Side-chain replacements in a minibinder directed at the ferric uptake regulation protein

Target, from the ferric uptake regulation protein: MRMTEQRRVIARVLDGADDHPDVEELYRRSVEVDPKISISTVYRTVRLFEDIGIIERHDFRDGRSRYETVPEEHHDHLIDLKTGQVIEFHSAEIEALQERIAREHGFRLVDHRLELYGIPLKKGDA

Starting minibinder, 77 residues: GKRIKVRFTMTFRGETWRFARFMPADPSEADRREVAAEAVRAQEALFGPEEVIVRFENNPPVQALYDELAEEARRAR

Backbone model:
């Protein structure tokens, strides 16, 4: 009973997030709603939610797993190597290429994950 | 395009939680059943044995599969 109530709090916090929080940030936001939630409960809950398919986990190169509910639109991620900032993007050309490559190897593409890592381009001497 | 978003809600004691899952745009019965089964597992994780209203937006085939699977889960406890 109390465990399901705490899971509902965590689910609500995730649904309201528009940034890719890690477990520490989810914990901080969740305890503002229910101070009895432990960090171990948050870890177990996000693992459960990922296992049953209602959230996605992203393991970016910054060493922290980040979480989001299933997004309204499919997007991929571009990570700024200097800051760790995550930029969301979508490219129909990339998706078409991915599907073509899969077909050329005899597969129907069902899913993909794409992470790009870069550094900001230098501006000209203006 | 190759996927559609399937939205569903769970309503418990007047509060509503909103979820979404991607599914192929030309789904098989297995694709629909997977989405329905995920909803049953999510319902159990969030509400346990409590009565919850689960509604799929504009997707009667997935709703019908969910209704079937949820009834089976209730009988099997």
């Amino acid at each position: 009973m109390r465990m399901t109530e705490q899971r509902r709090v965590i689910a609500r916090v995730l649904d309201g997030a528009d940034d890719h929080p890690d477990v520490e940030e989810l914990y901080r936001r969740s305890v503002e709603v229910d101070p009895k939630i432990s960090i171990s409960t948050v870890y177990r809950t996000v693992r459960l939610f990922e296992d049953i398919g209602i959230i996605e986990r992203h393991d970016f190169r910054d060493g922290r797993s980040r979480y989001e509910t299933v997004p309204e639109e499919h997007h991929d991620h571009l990570i700024d190597l200097k800051t760790g900032q995550v930029i969301e993007f979508h490219s129909a050309e990339i998706e078409a290429l991915q599907e073509r490559i899969a077909r050329e190897h005899g597969f129907r593409l069902v899913d993909h994950r794409l992470e790009l890592y870069g550094i900001p381009l230098k501006k000209g001497d203006a | 395009g190759k996927r559609i978003k399937v939205r569903f809600t769970m309503t418990f004691r007047g509060e509503t939680w909103r979820f979404a899952r991607f599914m192929p745009a030309d789904p098989s019965e297995a694709d629909r059943r997977e989405v329905a089964a995920e909803a049953v597992r999510a319902q159990e994780a969030l509400f346990g044995p409590e009565e919850v209203i689960v509604r799929f937006e504009n997707n009667p085939p997935v709703q019908a599969l969910y209704d079937e699977l949820a009834e089976e889960a209730r009988r099997a406890r």

The site on the target has a hydrophobic patch (Leu48, Phe49, Ile52, Ile54), a basic helical face (Arg7, Arg8, Arg12), and a region where Val70 and Pro71 are accompanied by the acidic Glu56 and Glu72. The binder meets it mainly with its first helix and first two strands. All structures and changes in binding described here are computed, and none has been measured. Each trial is made from, and compared with, the best design so far, called the parent.

Trial 1 combines T16W and P49A. Binder Thr16, on the second strand, hydrogen-bonds through its backbone to target Arg12, while the loop residue Pro49 has no steady contact. The variant is a poorer predicted binder and is dropped. Trp16 keeps the backbone bond and Ala49 gains no partner, so the contacts do not explain the loss.

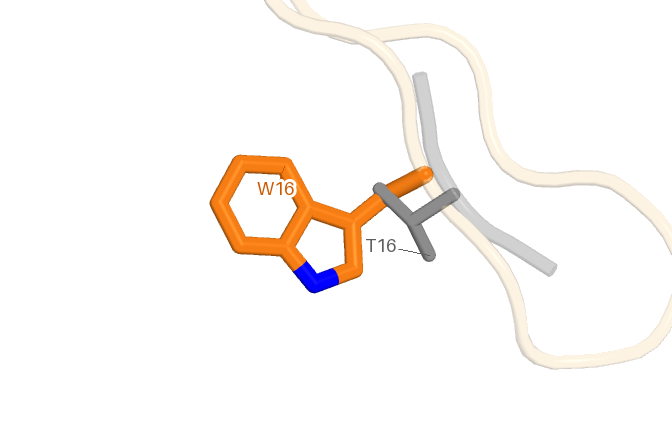
T16W, with the old side chain gray and the new one orange; target residues, blue in these close-ups, are too distant to appear here. Each close-up shows one of several predicted models, with close polar atoms joined by dashes; the text follows the consensus of the predictions, so the two can differ.

Trial 2 makes K5A, F22Y and A42L. On the first strand, Lys5 hydrogen-bonds to the backbone of target Pro71 and Glu72; on the second, Phe22 rests against target Val70, Pro71 and His74; in the helix, Ala42 touches target Ile54. This design comes out far ahead in the prediction and becomes the parent. Leu42 reaches target Phe49, Ile52 and Ile54, Tyr22 lies against target Glu56 and Val70, and Ala5 makes little contact. Binder Arg3 also gains a salt bridge to target Glu56. Better filling of the hydrophobic patch is a plausible cause, although no replacement is tested alone.

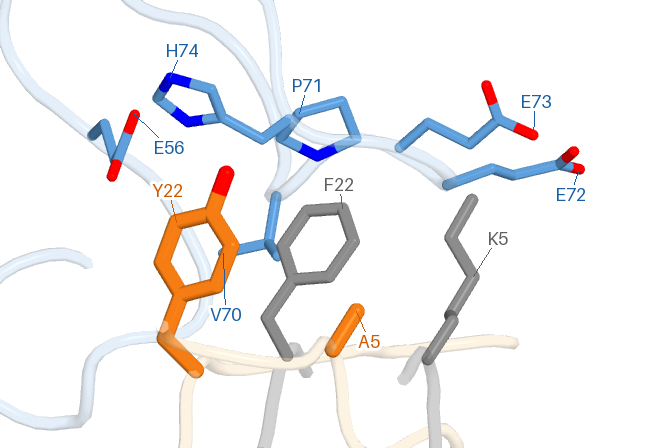
F22Y and K5A, with target Glu56 and Val70 through His74.

Trial 3 places W17E and A20Y on the second strand, where Trp17 lies against target Arg8 and Arg12, and Ala20 against target Val70. The result is expected to be a much weaker binder. It has no reliably modelled pose, so new contacts cannot be read, but tyrosine may be too bulky for the space alanine occupies.

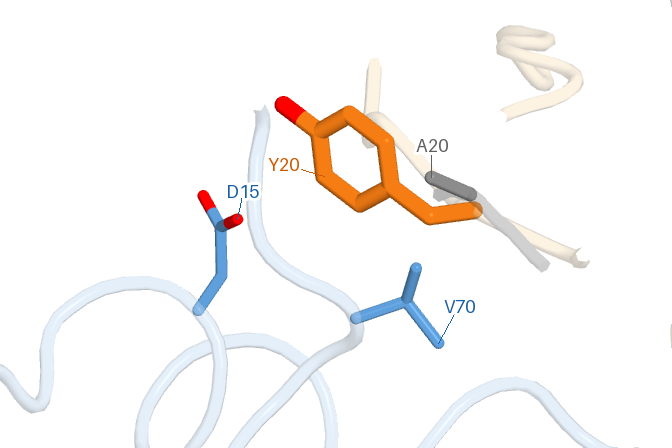
A20Y laid onto the parent's pose, with target Asp15 and Val70.

Trial 4 introduces K2N, R7Y and A20T. The binder's loop residue Lys2 forms salt bridges with target Glu95 and Glu99, its first-strand Arg7 touches target Glu72, and its Ala20 meets target Val70. The variant falls far behind in the prediction, and its placement is uncertain. Removing two positive charges near acidic residues could be responsible, as could the branched side chain at position 20.

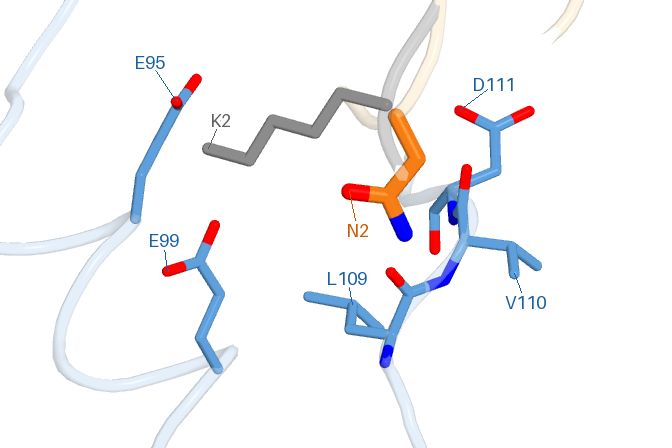
K2N laid onto the parent's pose, near target Glu95, Glu99 and Asp111.

Trial 5 alters the first strand with R3K and F12W. Arg3 pairs with target Glu56 and Asp111, whereas Phe12 only grazes target Arg8. A much poorer predicted binder results, with no dependable pose. Lysine keeps the charge but may not bridge both acids, or the larger ring at position 12 may not fit.

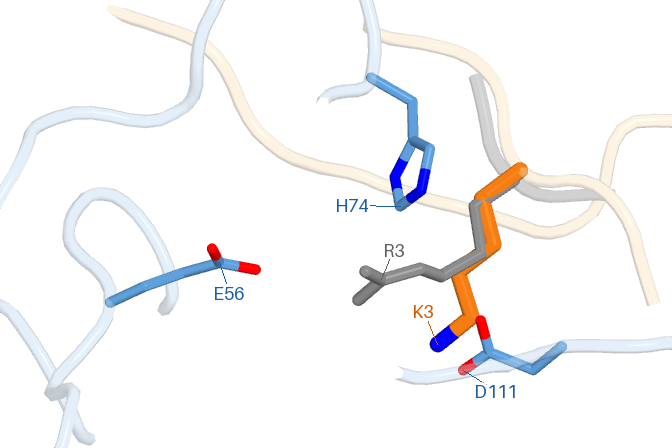
R3K laid onto the parent's pose, with target Glu56, His74 and Asp111.

Trial 6 pairs R18K with F47D. Second-strand Arg18 forms a salt bridge with target Asp15, and Phe47, at the helix end, leans on target Arg8. The design comes out far behind in the prediction and cannot be placed with confidence. Although aspartate could pair with arginine, it may be a poor substitute for a ring's broad surface.

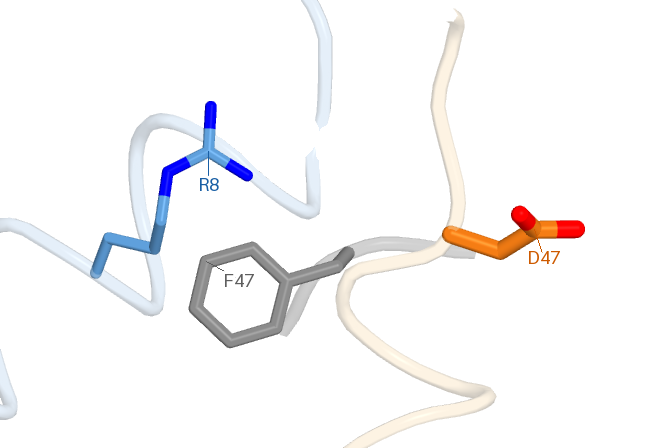
F47D laid onto the parent's pose, beside target Arg8.

Trial 7 makes W17D and G48N. Trp17 covers target Arg8 and Arg12, and Gly48, in the loop after the helix, brushes target Thr4. This variant is expected to be a far weaker binder, and its pose is unresolved. Aspartate may be too short to maintain the contact, or the loop may need glycine's flexibility.

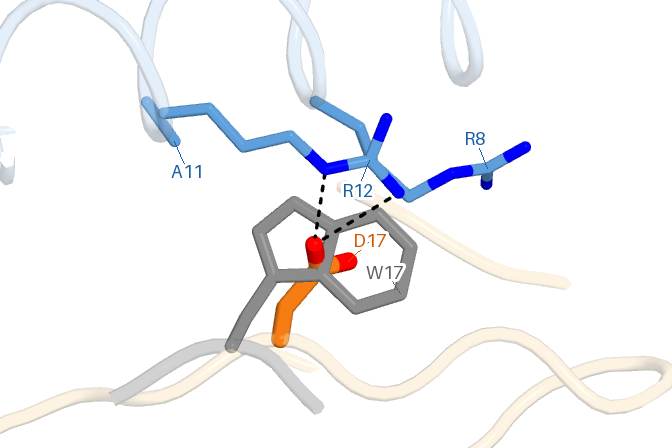
W17D, with target Arg8, Ala11 and Arg12.

Trial 8 combines K2L, Y22R and F47I. Lys2 pairs with target Glu95 and Glu99, Tyr22 contacts target Glu56 and Val70, and Phe47 contacts target Arg8. The prediction puts the variant far behind, without a trustworthy pose. Loss of the salt bridges or of the ring at position 47 could account for this, but the effects are not separated.

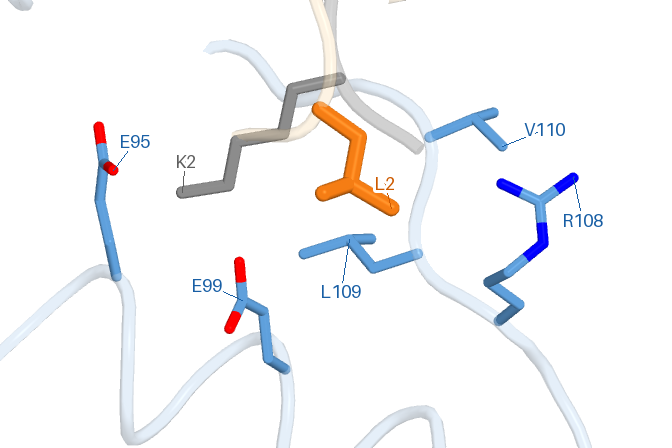
K2L, near target Glu95, Glu99 and Arg108.

Trial 9 makes Y22R together with R41L. Tyr22 sits against target Glu56 and Val70, and the helix residue Arg41 against target Ile52. The design is a better predicted binder and becomes the parent. Arg22 keeps the Val70 contact and forms a salt bridge with target Glu56, while binder Arg3 loses its bridges to target Glu56 and Asp111. Leu41 hardly reaches target Ile52. The new charge pair may help, as may removing a charge beside the hydrophobic patch. Arg22 alone is therefore unlikely to explain trial 8.

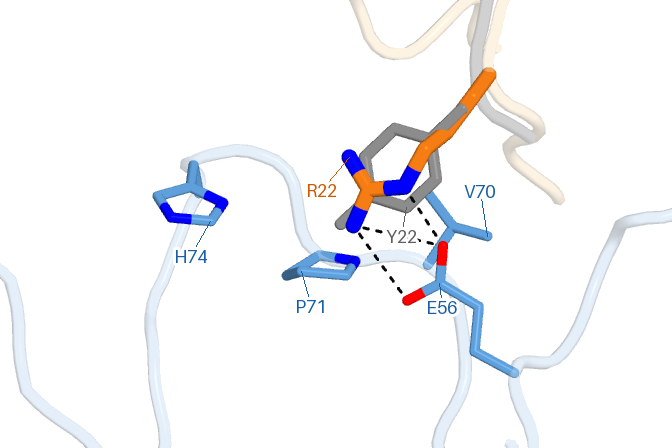
Y22R, with target Glu56, Val70, Pro71 and His74.

Trial 10 tests R21A and L41V. Second-strand Arg21 hydrogen-bonds to the backbone of target Ile52, the residue that Leu41 skims. Predicted binding is about the same, and the parent stays. Ala21 loses the bond while Val41 settles against target Ile52, so either both changes are minor or they offset each other.

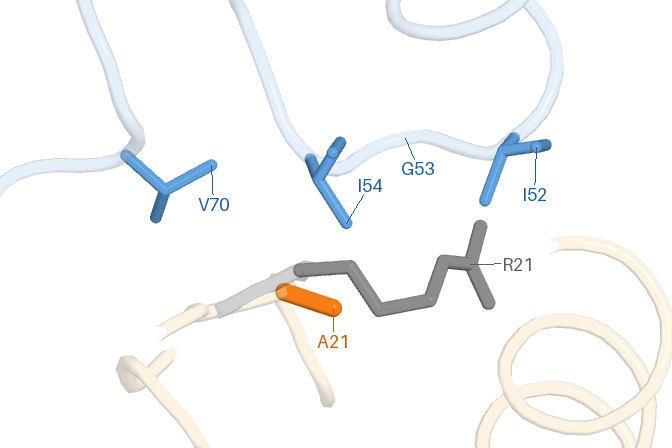
R21A, with target Ile52, Gly53, Ile54 and Val70.

Trial 11 makes W17F, R22Y and A30E. Trp17 contacts target Arg8 and Arg12, Arg22 engages target Glu56 and Val70, and Ala30 in the helix has no steady partner. The variant draws level in the prediction and is not kept. Phe17 covers both arginines, Tyr22 retains target Val70, and Glu30 makes no steady contact. Binder Arg3 regains its two salt bridges, perhaps compensating for the one lost at position 22.

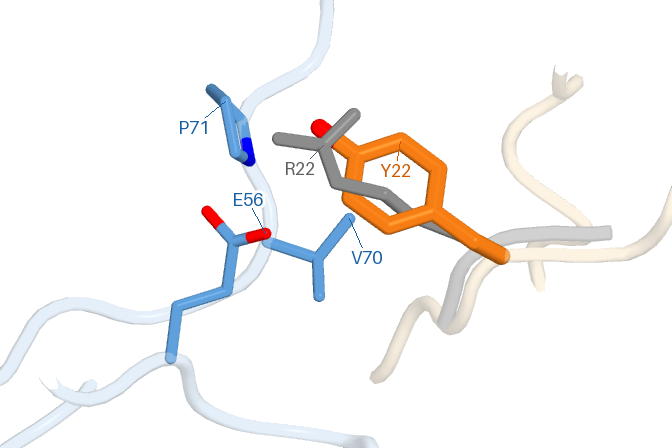
R22Y, with target Glu56, Val70 and Pro71.

Trial 12 introduces E38K and E50L. Glu38 in the helix rests on target Ile52, and Glu50 in a loop just reaches target Met1. The design is expected to bind about as well as the parent, which remains. Lys38 keeps its predecessor's contact and hydrogen-bonds to the backbone of target Asp51, and Leu50 lies against target Met1. Added contacts evidently need not improve the prediction.

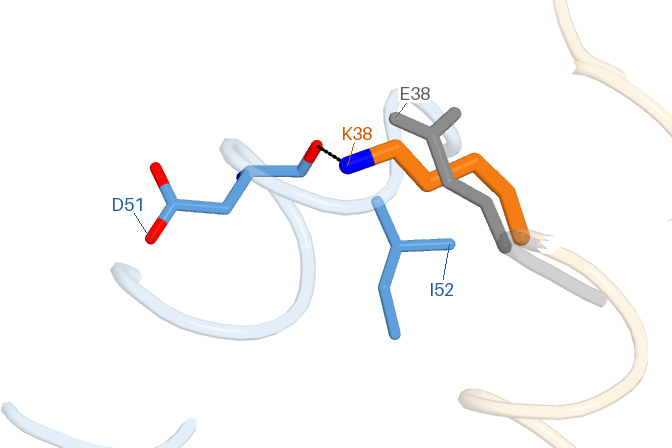
E38K, with target Asp51 and Ile52.

Trial 13 combines W17E and F47Q. Both original rings touch target Arg8, and Trp17 also touches target Arg12. The variant is a far poorer predicted binder, with no reliable pose. Stripping both aromatic surfaces from around target Arg8 is a likely reason.

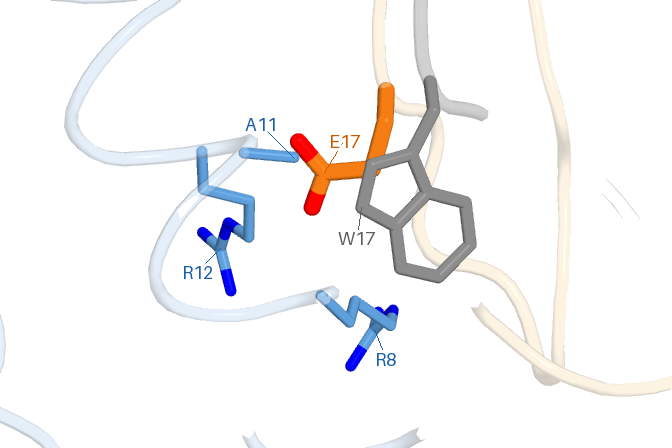
W17E, with target Arg8, Ala11 and Arg12.

Trial 14 makes R7N, W17N and L42M. Binder Arg7 forms a salt bridge with target Glu72, Trp17 lies on target Arg8 and Arg12, and Leu42 sits among target Phe49, Ile52 and Ile54. The design comes out far behind in the prediction, its position unsettled. All three parts of the site are disturbed together, so the cause cannot be assigned.

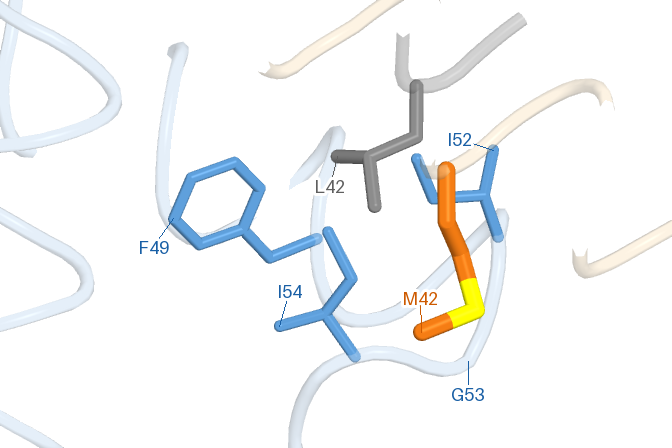
L42M, with target Phe49, Ile52, Gly53 and Ile54.

Trial 15 tests E15R, R22K and L46K. Second-strand Glu15 pairs with target Arg12, and Arg22 with target Glu56, while Leu46 in the helix nestles against target Arg7, Arg8 and Phe49. A much weaker binder is expected, and no pose is well supported. Positive charges at positions 15 and 46 would probably be repelled by the basic helix, and Lys46 also gives up hydrophobic surface.

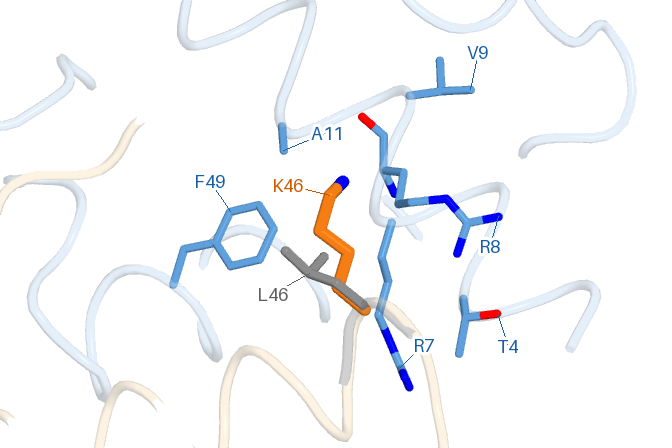
L46K laid onto the parent's pose, near target Arg7, Arg8 and Phe49.

Trial 16 makes A5N, W17Y and A45E. Ala5 lightly touches target Val70 through Glu72, Trp17 meets target Arg8 and Arg12, and the backbone of Ala45 in the helix hydrogen-bonds to target Arg7. The prediction is essentially unchanged, so the parent stands. Asn5 bonds to the target backbone, Tyr17 preserves the ring contacts, and Glu45 adds a salt bridge to target Arg7 and contact with target Leu48. The contacts do not show why these additions bring no gain.

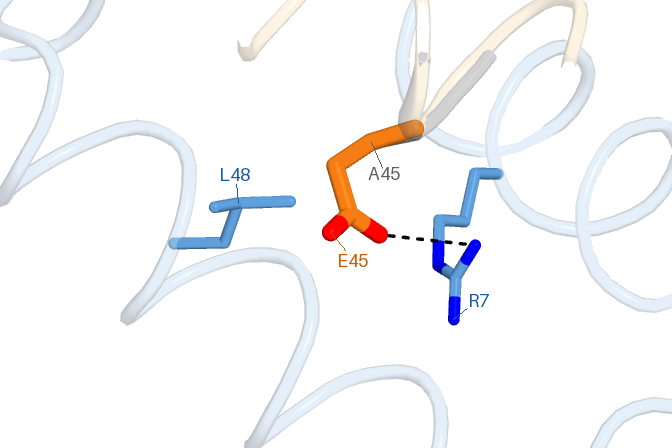
A45E, with target Arg7 and Leu48.

Trial 17 pairs W17E with E38L. Trp17 rests on target Arg8 and Arg12, and Glu38 on target Ile52. The variant comes out about even in the prediction and is not carried forward. Glu17 forms a salt bridge with target Arg12, Leu38 still touches target Ile52, and binder Thr16 loses its backbone bond. A charge pair can apparently stand in for the ring, which suggests that the losses in trials 3 and 13 depend on A20Y and F47Q, alone or in combination with W17E.

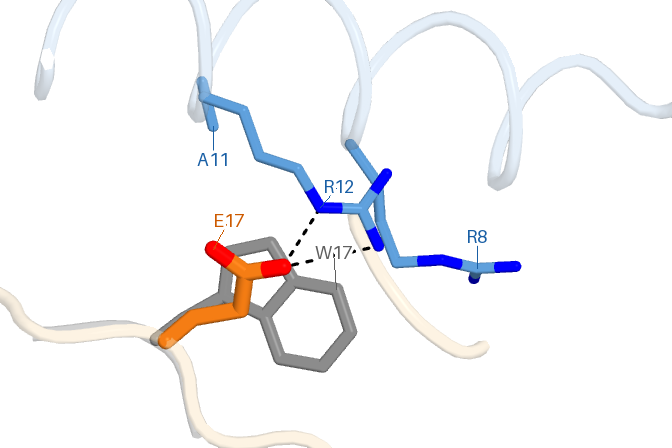
W17E, beside target Arg8, Ala11 and Arg12.

The best design is that of trial 9, a far better predicted binder than the start, with a confidently modelled interface. It carries K5A, F22R, R41L and A42L: GKRIAVRFTMTFRGETWRFARRMPADPSEADRREVAAEAVLLQEALFGPEEVIVRFENNPPVQALYDELAEEARRAR

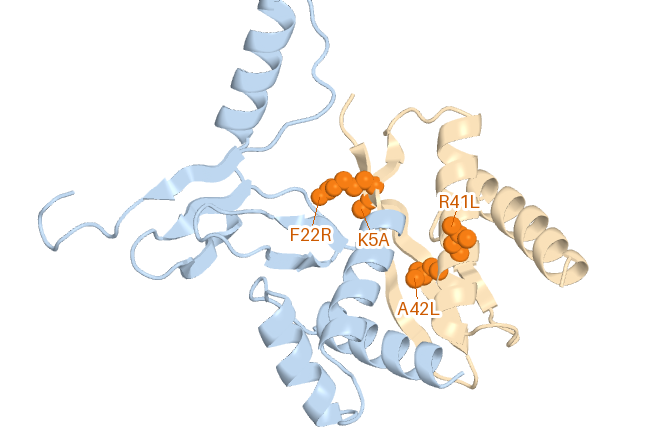
The final complex, with the target pale blue, the binder pale orange and the side chains that differ from the start as orange spheres.

The predictions favor a binder helix with hydrophobic side chains at its main contacts: Leu42 on target Phe49, Ile52 and Ile54, Leu46 between that patch and the basic helix, and Phe47 on target Arg8. On the strands they favor complementary charges, with binder Glu15 facing target Arg12, binder Arg7 facing target Glu72, and an arginine at binder position 22 or 3 facing target Glu56. Binder position 17 accepts any of three aromatic rings or, in one setting, glutamate, and position 38 tolerates varied chemistry. The predictions disfavor enlarging binder Ala20, replacing binder Phe47, removing basic residues near the binder's N-terminus, and directing positive charge at the target's arginines. Because every trial combines replacements, each of these preferences remains an inference.